# Shaping a helical minibinder against an Alteromonadales integrase

We begin with a 68-residue minibinder of three helices. It lays its first helix along a mostly helical surface of the target, a site-specific integrase from Alteromonadales, of which we may be seeing just one domain. Every structure and outcome here comes from a predictive model, and none from a binding measurement.

Target: MDNSEGGTFCTVEALKLLPRLFLRPNELRCLKWQYIDFADRIIRIPAEEMKRSREHLVPLADQVIEHLKQIKEVTGYSKFVFPNSRDASKPISKNVMTNRLRDLGYSANVVSAHGFRSSASTILHEKGWNHEVIEAQLAHLTGTATSRAYNRSIYLIERRKMMQEWADYLFEISTFKL

Starting design: QLSKKELLKFQKILLAAWAKLANGTFKSKKEAQKALDKLLKANLPDDDDETKKFKKAIDDLIDLFFDS

Predicted complex (target, then binder):
Amino acid sequence: MDNSEGGTFCTVEALKLLPRLFLRPNELRCLKWQYIDFADRIIRIPAEEMKRSREHLVPLADQVIEHLKQIKEVTGYSKFVFPNSRDASKPISKNVMTNRLRDLGYSANVVSAHGFRSSASTILHEKGWNHEVIEAQLAHLTGTATSRAYNRSIYLIERRKMMQEWADYLFEISTFKL
Amino acid sequence: QLSKKELLKFQKILLAAWAKLANGTFKSKKEAQKALDKLLKANLPDDDDETKKFKKAIDDLIDLFFDS
């Protein structure tokens, strides 16, 4: 199989998913199939993969599940959702997912180093979503940074709804003018 | 120096551009460049420094989708 197409495929598919998952680029780049629970419609990311070193849950909208199923037909052979085209024991290169996206945000000055996550947070606040629900999904330590009350599942019902509405919104703006 | 209102406007345009690219709206880089340039001109008519930086960022985003 053509390794060049595999790498290009993975890079483009990661870019398509980035606005839908509220993950940092490096977290998305390093996703493994074992983290994805299609039956429960959730990604469970272990603590060692997160910037904050805490387990994180990502509810999956309908559009994301269908997209992940399509990706799996191509990369399901690997432990990584986005395997490196030259070495399947590694994910795709940091250059696109961390350096290019970081520079994009820096260049625009309107997008933070986390870029899309800041934009998504702002828009969800404008749409009236509860601040604590948004912060929980961004893996920010909401109100309990030093507390033993940490709960990866905090607001999970609301987060499932929010992530679905977000995916619906992204579809809406992709097909209609601003 | 962007106001909060101006920042939100840029963020919404960026998100729309990204969503259109992600949804496969454009079949080629040239098609994406044309369509998104038209969108930017209609929504960001001024050529101040912040708008120029943002238009550059949209060009870079197109490149990521088509040149990666």
């Amino acid at each position: 199989m053509d390794n060049s197409e595999g790498g290009t495929f993975c890079t483009v598919e990661a870019l398509k998913l980035l606005p839908r998952l509220f993950l940092r680029p490096n977290e998305l780049r390093c996703l493994k199939w074992q983290y994805i629970d299609f039956a429960d419609r959730i990604i469970r990311i272990p603590a060692e993969e997160m910037k904050r070193s805490r387990e994180h849950l990502v509810p999956l909208a309908d559009q994301v599940i269908e997209h992940l199923k399509q990706i799996k037909e191509v990369t399901g052979y690997s432990k990584f959702v986005f395997p490196n085209s030259r070495d399947a024991s590694k994910p795709i290169s940091k250059n696109v997912m961390t350096n290019r996206l970081r520079d994009l945000g820096y260049s625009a000055n309107v997008v933070s180093a986390h870029g899309f996550r800041s934009s998504a947070s702002t828009i969800l606040h404008e749409k009236g979503w509860n601040h604590e629900v948004i912060e929980a999904q961004l893996a920010h330590l909401t109100g309990t940074a030093t507390s033993r009350a940490y709960n990866r599942s905090i607001y999970l019902i609301e987060r499932r709804k929010m992530m679905q509405e977000w995916a619906d919104y992204l579809f809406e703006i992709s097909t209609f003018k601003l | 120096q962007l106001s909060k209102k101006e920042l939100l406007k840029f963020q919404k345009i960026l998100l729309a551009a990204w969503a259109k690219l992600a949804n496969g709206t454009f079949k080629s880089k040239k098609e994406a460049q044309k369509a998104l340039d038209k969108l930017l001109k209609a929504n960001l008519p001024d050529d101040d420094d912040e708008t120029k930086k943002f238009k550059k960022a949209i060009d870079d985003l197109i490149d990521l989708f088509f040149d990666s």

On the binder's first helix, Leu14 meets target Val111, Leu15 rests against target Phe116, Ile123 and Trp166, and Trp18 lies against target Leu18, Pro19 and Leu101. Lys12 forms a salt bridge with target Glu126, and Asn23 hydrogen-bonds to target Ser174. The third helix adds hydrophobic contacts alongside.

Each step makes one or more swaps in the binder and is compared with the parent sequence, the best design up to that point.

## The middle of the first helix and its neighbours

We first try glycine in place of Leu15, aspartate in place of Glu50, tyrosine in place of Phe54 and threonine in place of Ser68. The combination is predicted to be severely deleterious. The model no longer places the binder with any confidence, so we have no new contacts to read. Glycine removes the side chain that lay against target Phe116, Ile123 and Trp166 and tends to loosen helices, making it a plausible but unproven cause.

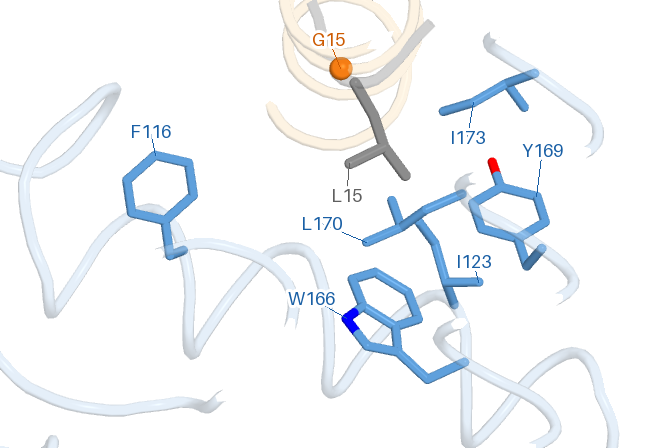
Glycine in place of Leu15 near target Phe116, Ile123 and Trp166, with the old side chain gray, the new residue orange and the target blue. In every panel, a dashed line is a polar contact in that particular model; the text counts only contacts that most of the models share.

With phenylalanine in place of Leu14, the modelled interaction gets stronger. Leucine reached only target Val111, whereas the ring also covers Leu104 and Val110. A broader nonpolar face seems to suit this hydrophobic patch, and the design becomes the parent sequence.

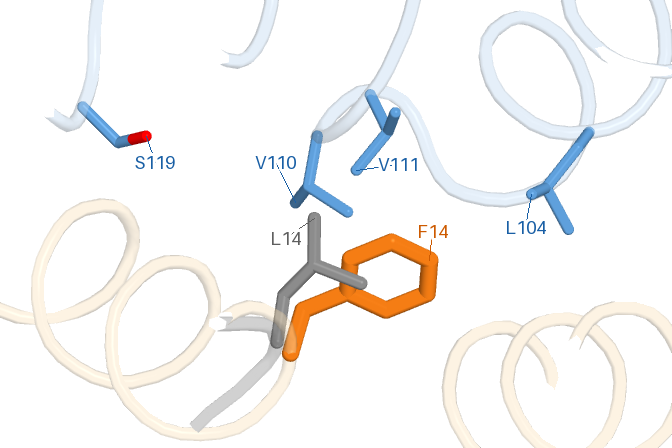
Phenylalanine in place of Leu14, with target Leu104, Val110 and Val111.

Glutamate in place of Lys38 is predicted to be neutral. Neither side chain on this second helix keeps contact with the target, which probably explains why reversing the charge matters so little. The parent sequence stays.

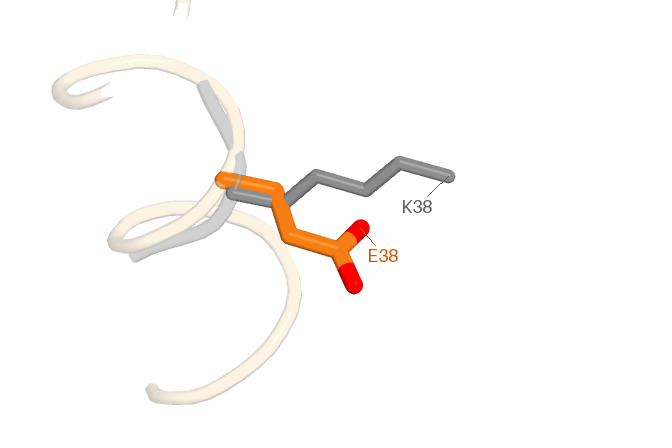
Glutamate in place of Lys38, with no target residue close enough to show.

## The third helix and the flanks of the site

Now we put histidine in place of Lys12 and Phe66, and tyrosine in place of Leu39 and Leu64. This design underperforms in silico and is dropped. His12 trades the salt bridge to target Glu126 for a hydrogen bond to Tyr169, and His66 loses a faint touch on the target's N-terminal stretch. Tyr39 reaches target Leu178, while Tyr64 spreads over target Thr11, Leu15, Arg100 and Leu104. Added contact is evidently no guarantee, though we cannot single out a cause.

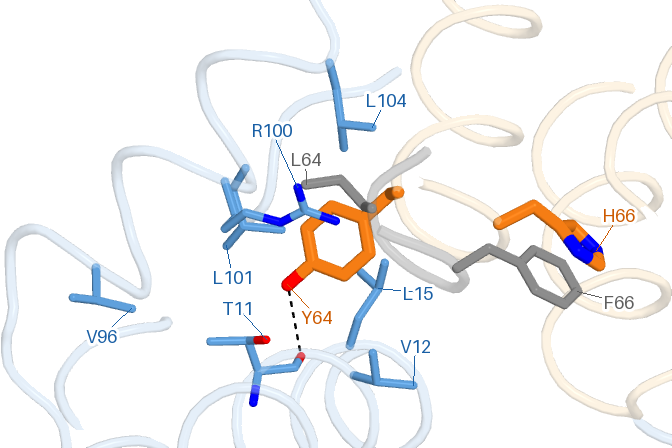
Tyrosine in place of Leu64 and histidine in place of Phe66, with target Thr11, Leu15, Arg100 and Leu104.

The next step has methionine in place of Leu15 and Phe66, proline in place of Ala22 and histidine in place of Asp67. Together they are predicted to impair binding badly. Met15 keeps target Phe116, Trp166 and Leu170 but exchanges Ile173 for Ser119, and positions 66 and 67 lose their marginal contacts. Pro22 still meets target Lys16, but proline lacks the backbone hydrogen a helix needs, so strain may contribute.

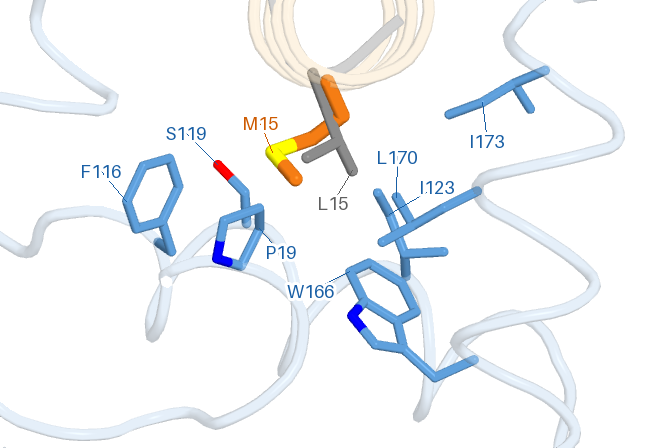
Methionine in place of Leu15, with target Phe116, Ser119, Trp166, Leu170 and Ile173.

Arginine in place of Leu64 leaves the modelled interaction about as strong as before. It keeps the contact with target Arg100, adds Leu104, and hydrogen-bonds to the backbone of Arg100 and Arg102. It also brings its positive charge near target Arg102, which may cancel those gains. We keep leucine.

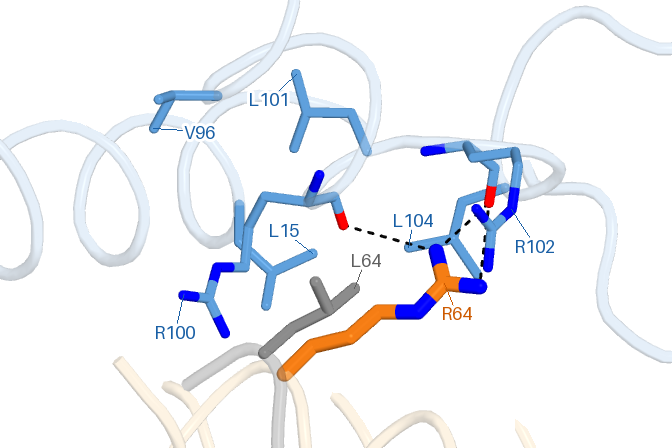
Arginine in place of Leu64, with target Arg100, Arg102 and Leu104.

Consider arginine in place of Lys12, leucine in place of Asp60, tryptophan in place of Phe65 and lysine in place of Phe66. The modelled interaction gets much weaker. Arg12 preserves the salt bridge with target Glu126, and Leu60 settles against target Leu104. However, Trp65 gives up target Leu15, and Lys66 makes no lasting contact. Replacing the neighbouring phenylalanines may have unsettled this end of the helix.

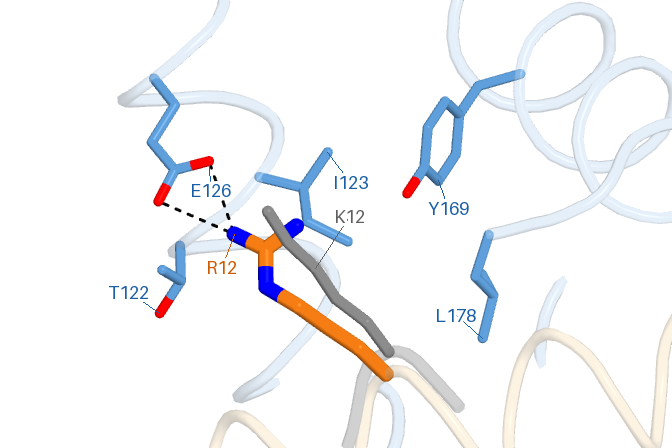
Arginine in place of Lys12, with target Ile123 and Glu126.

Valine in place of Ala42 makes no real difference in silico. This second-helix position has no persistent target contact with either residue, so the extra bulk apparently has nothing to engage.

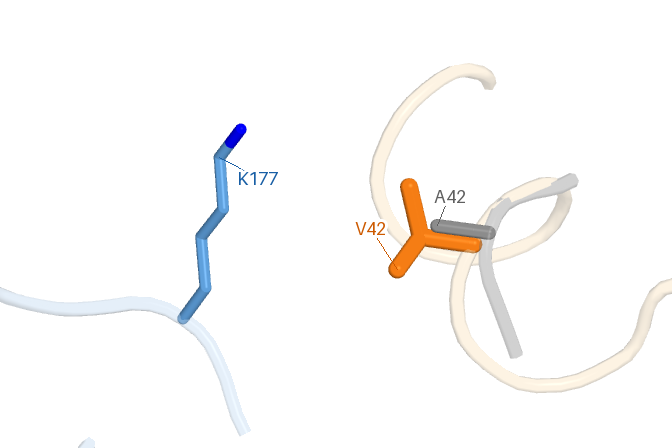
Valine in place of Ala42, near target Lys177.

Phenylalanine in place of Leu64 is predicted to be deleterious. The ring adds target Leu15 and Leu104 to the Arg100 contact, while binder Trp18 loses target Leu18. Perhaps a rigid ring shifts the surrounding fit. That would agree with the earlier tyrosine design and with the tolerance for flexible arginine, although the arginine design lost that Trp18 contact too.

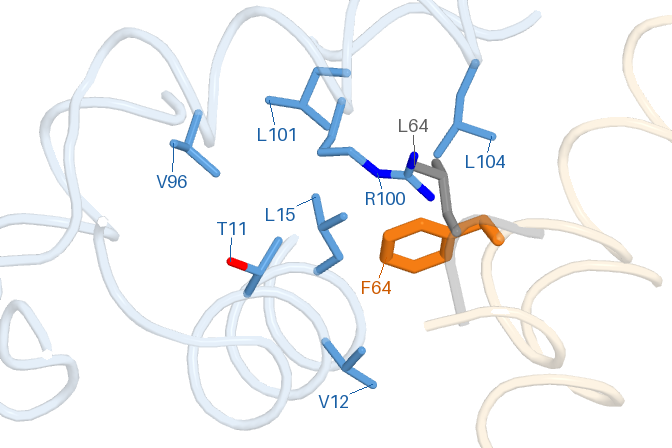
Phenylalanine in place of Leu64, with target Leu15, Arg100 and Leu104.

## Around target Val110 and the central pocket

For tyrosine in place of Phe10, the predicted effect is neutral. A glancing contact with target Val110 becomes a fuller one, but the added hydroxyl finds no target partner. The parent sequence is unchanged.

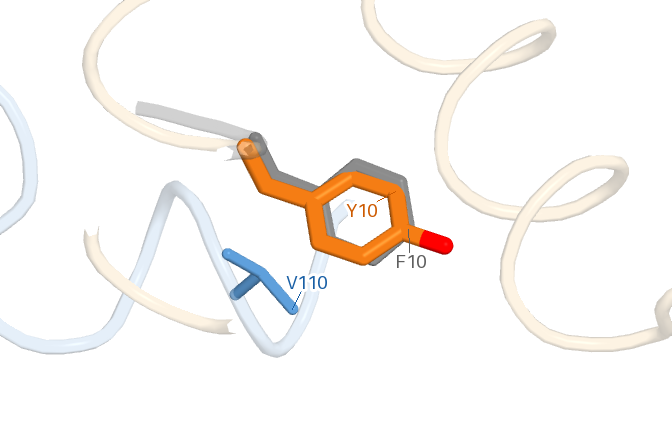
Tyrosine in place of Phe10, beside target Val110.

We then combine alanine in place of Phe14, leucine in place of Trp18, glutamine in place of Ala22 and tyrosine in place of Ala57. The result underperforms by a wide margin in silico. Ala14 retains only target Val111. Leu18 on the binder loses target Leu18 and Pro19, along with the hydrogen bond that tryptophan made to the backbone of target Leu15. Gln22 gains a hydrogen bond to target Arg20 and Tyr57 reaches target Asp103, Leu104 and Val111, but these probably cannot make up for shrinking the central aromatics.

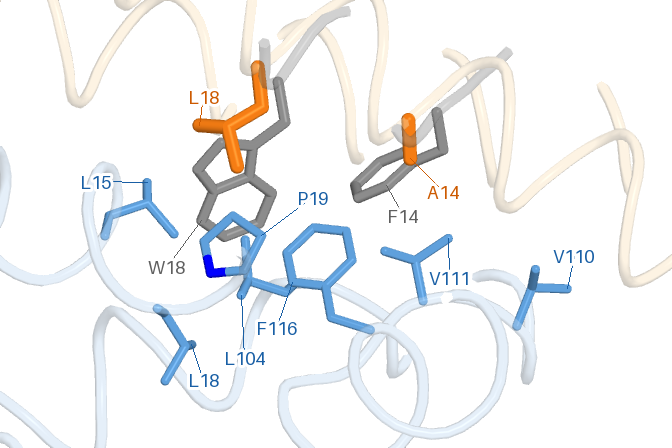
Leucine in place of Trp18 and alanine in place of Phe14, with target Leu15, Leu18, Pro19, Val110 and Val111.

Predicted binding is essentially unchanged by arginine in place of Lys53. Lysine only brushes target Ser107, and arginine brushes Ser107 and Asn109. The charge is the same and the contact remains marginal, so we keep lysine.

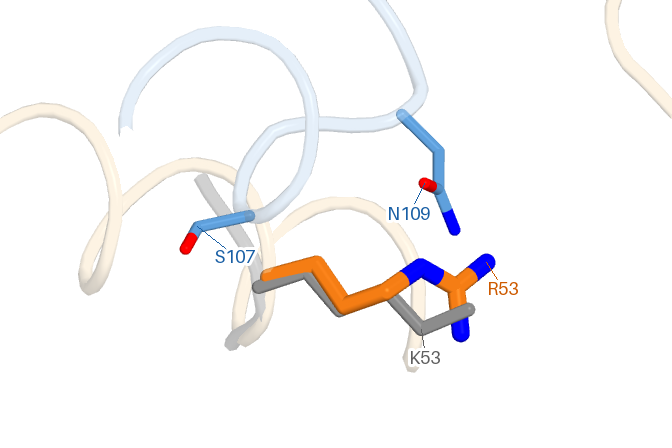
Arginine in place of Lys53, near target Ser107 and Asn109.

Next come isoleucine in place of Leu15, tyrosine in place of Ala22, aspartate in place of Asn43 and valine in place of Phe65. This set is predicted to be strongly deleterious. Ile15 keeps target Phe116 and picks up Ser119, but loses Trp166, Leu170 and Ile173. Val65 falls short of target Leu15, Tyr22 stays on target Lys16, and Asp43 makes no stable contact. Isoleucine branches close to the backbone and may fill the pocket less well than leucine, though the swap is not tested alone.

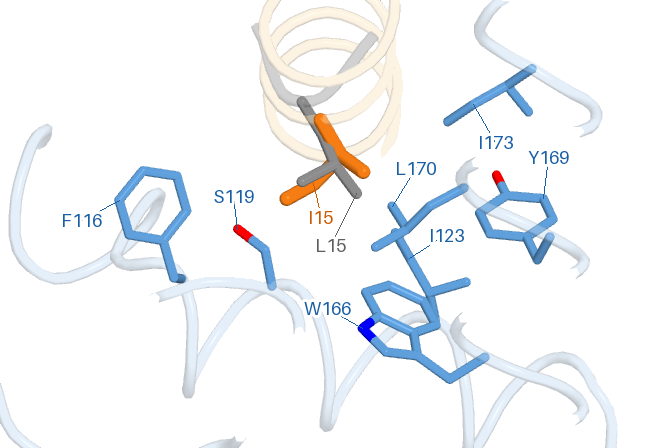
Isoleucine in place of Leu15, with target Phe116, Ser119, Trp166, Leu170 and Ile173.

## The rim of the interface and the aromatic patch

On its own, aspartate in place of Asn43 is neutral in silico. It merely grazes target Leu178, where asparagine had no regular contact. This suggests that the previous loss came from the other swaps. Asparagine stays.

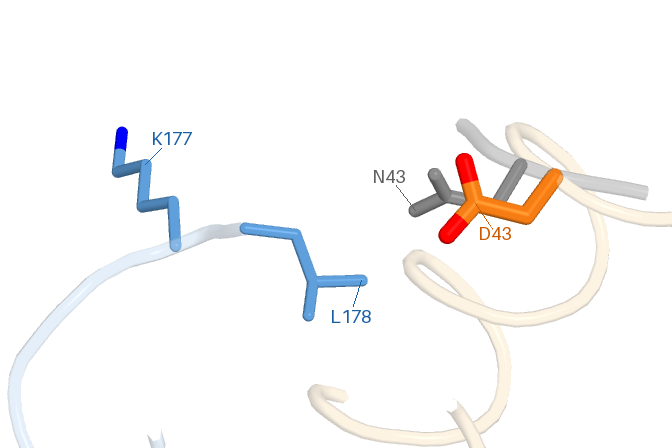
Aspartate in place of Asn43, near target Lys177 and Leu178.

With asparagine in place of Phe66, the modelled interaction gets weaker. Phenylalanine only skimmed target Glu5, Gly6 and Gly7, so direct contacts explain little. Its neighbour Phe65 does lose target Leu15, hinting that Phe66 helps hold the end of the helix in position. That fits the earlier designs with histidine, methionine or lysine here, which all underperformed.

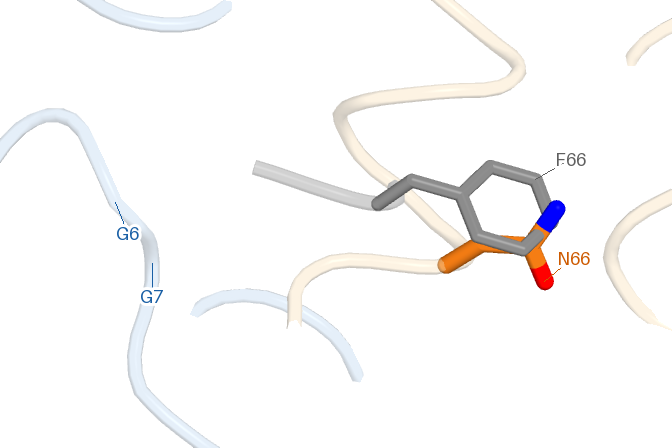
Asparagine in place of Phe66, near target Gly6 and Gly7.

Now take methionine in place of Lys20, glycine in place of Ala22, aspartate in place of Asn23 and arginine in place of Gly24. The combination is predicted to improve binding and becomes the parent sequence. At the end of the first helix, Asp23 keeps the hydrogen bond to target Ser174 and adds a salt bridge with target Arg20. Met20 still rests on Ser174 but loses the hydrogen bond to its backbone, which Arg24 now supplies from the loop. Gly22 largely lets go of target Lys16. The new charge pair is an appealing explanation, but the credit belongs to the group.

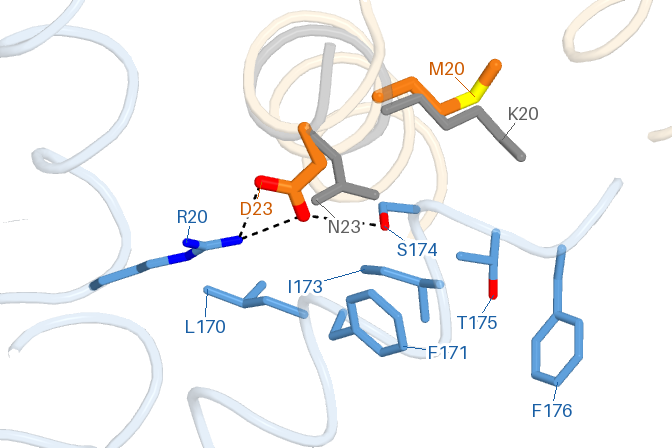
Aspartate in place of Asn23 and methionine in place of Lys20, with target Arg20 and Ser174.

Tryptophan in place of Phe14 is predicted to be neutral. It keeps target Val110 and Val111, reaches Leu104 and hydrogen-bonds to the Val110 backbone. Phenylalanine may already capture most of what this patch offers, and it stays.

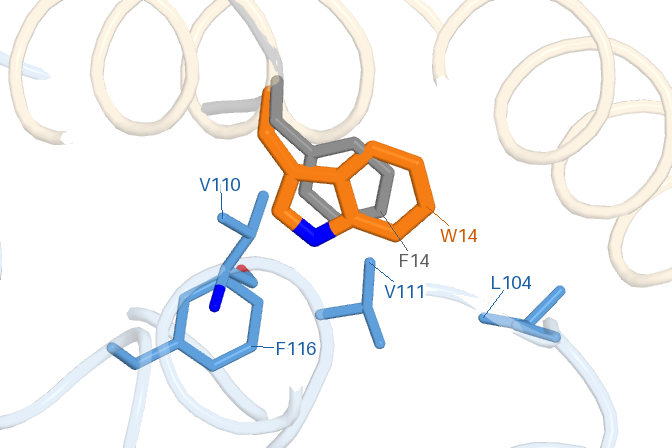
Tryptophan in place of Phe14, with target Leu104, Val110 and Val111.

## What the target asks of a binder

The best design carries Phe14, Met20, Gly22, Asp23 and Arg24. It outperforms the starting design by a large margin in silico, with a confidently modelled interface.

Final design: QLSKKELLKFQKIFLAAWAMLGDRTFKSKKEAQKALDKLLKANLPDDDDETKKFKKAIDDLIDLFFDS

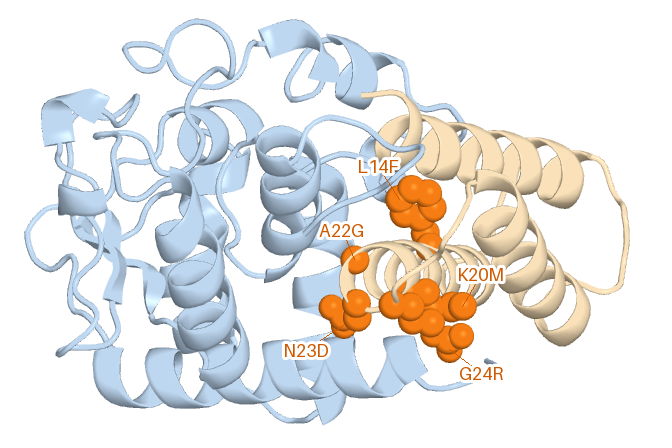
The final complex, with the target pale blue, the binder pale orange and the side chains that differ from the start as orange spheres.

The predictions favor a hydrophobic core on the binder's first helix. Position 14 does best with an aromatic ring against target Val110 and Val111. Leucine at 15 fits against target Phe116 and Trp166, and tryptophan at 18 combines packing with a hydrogen bond to the backbone of target Leu15. Replacing either went with heavy predicted losses, though always alongside other swaps.

Around that core, the favored design pairs Lys12 with target Glu126, Asp23 with target Arg20, and Arg24 with the backbone of target Ser174. On the third helix, the predictions favor leucine or a flexible arginine at 64 and retaining the phenylalanines at 65 and 66, while the swaps tried at 10, 38, 42, 43 and 53 offer little. They argue against a ring at 64, against shrinking the core side chains, and against replacing Phe66 just because it seems peripheral.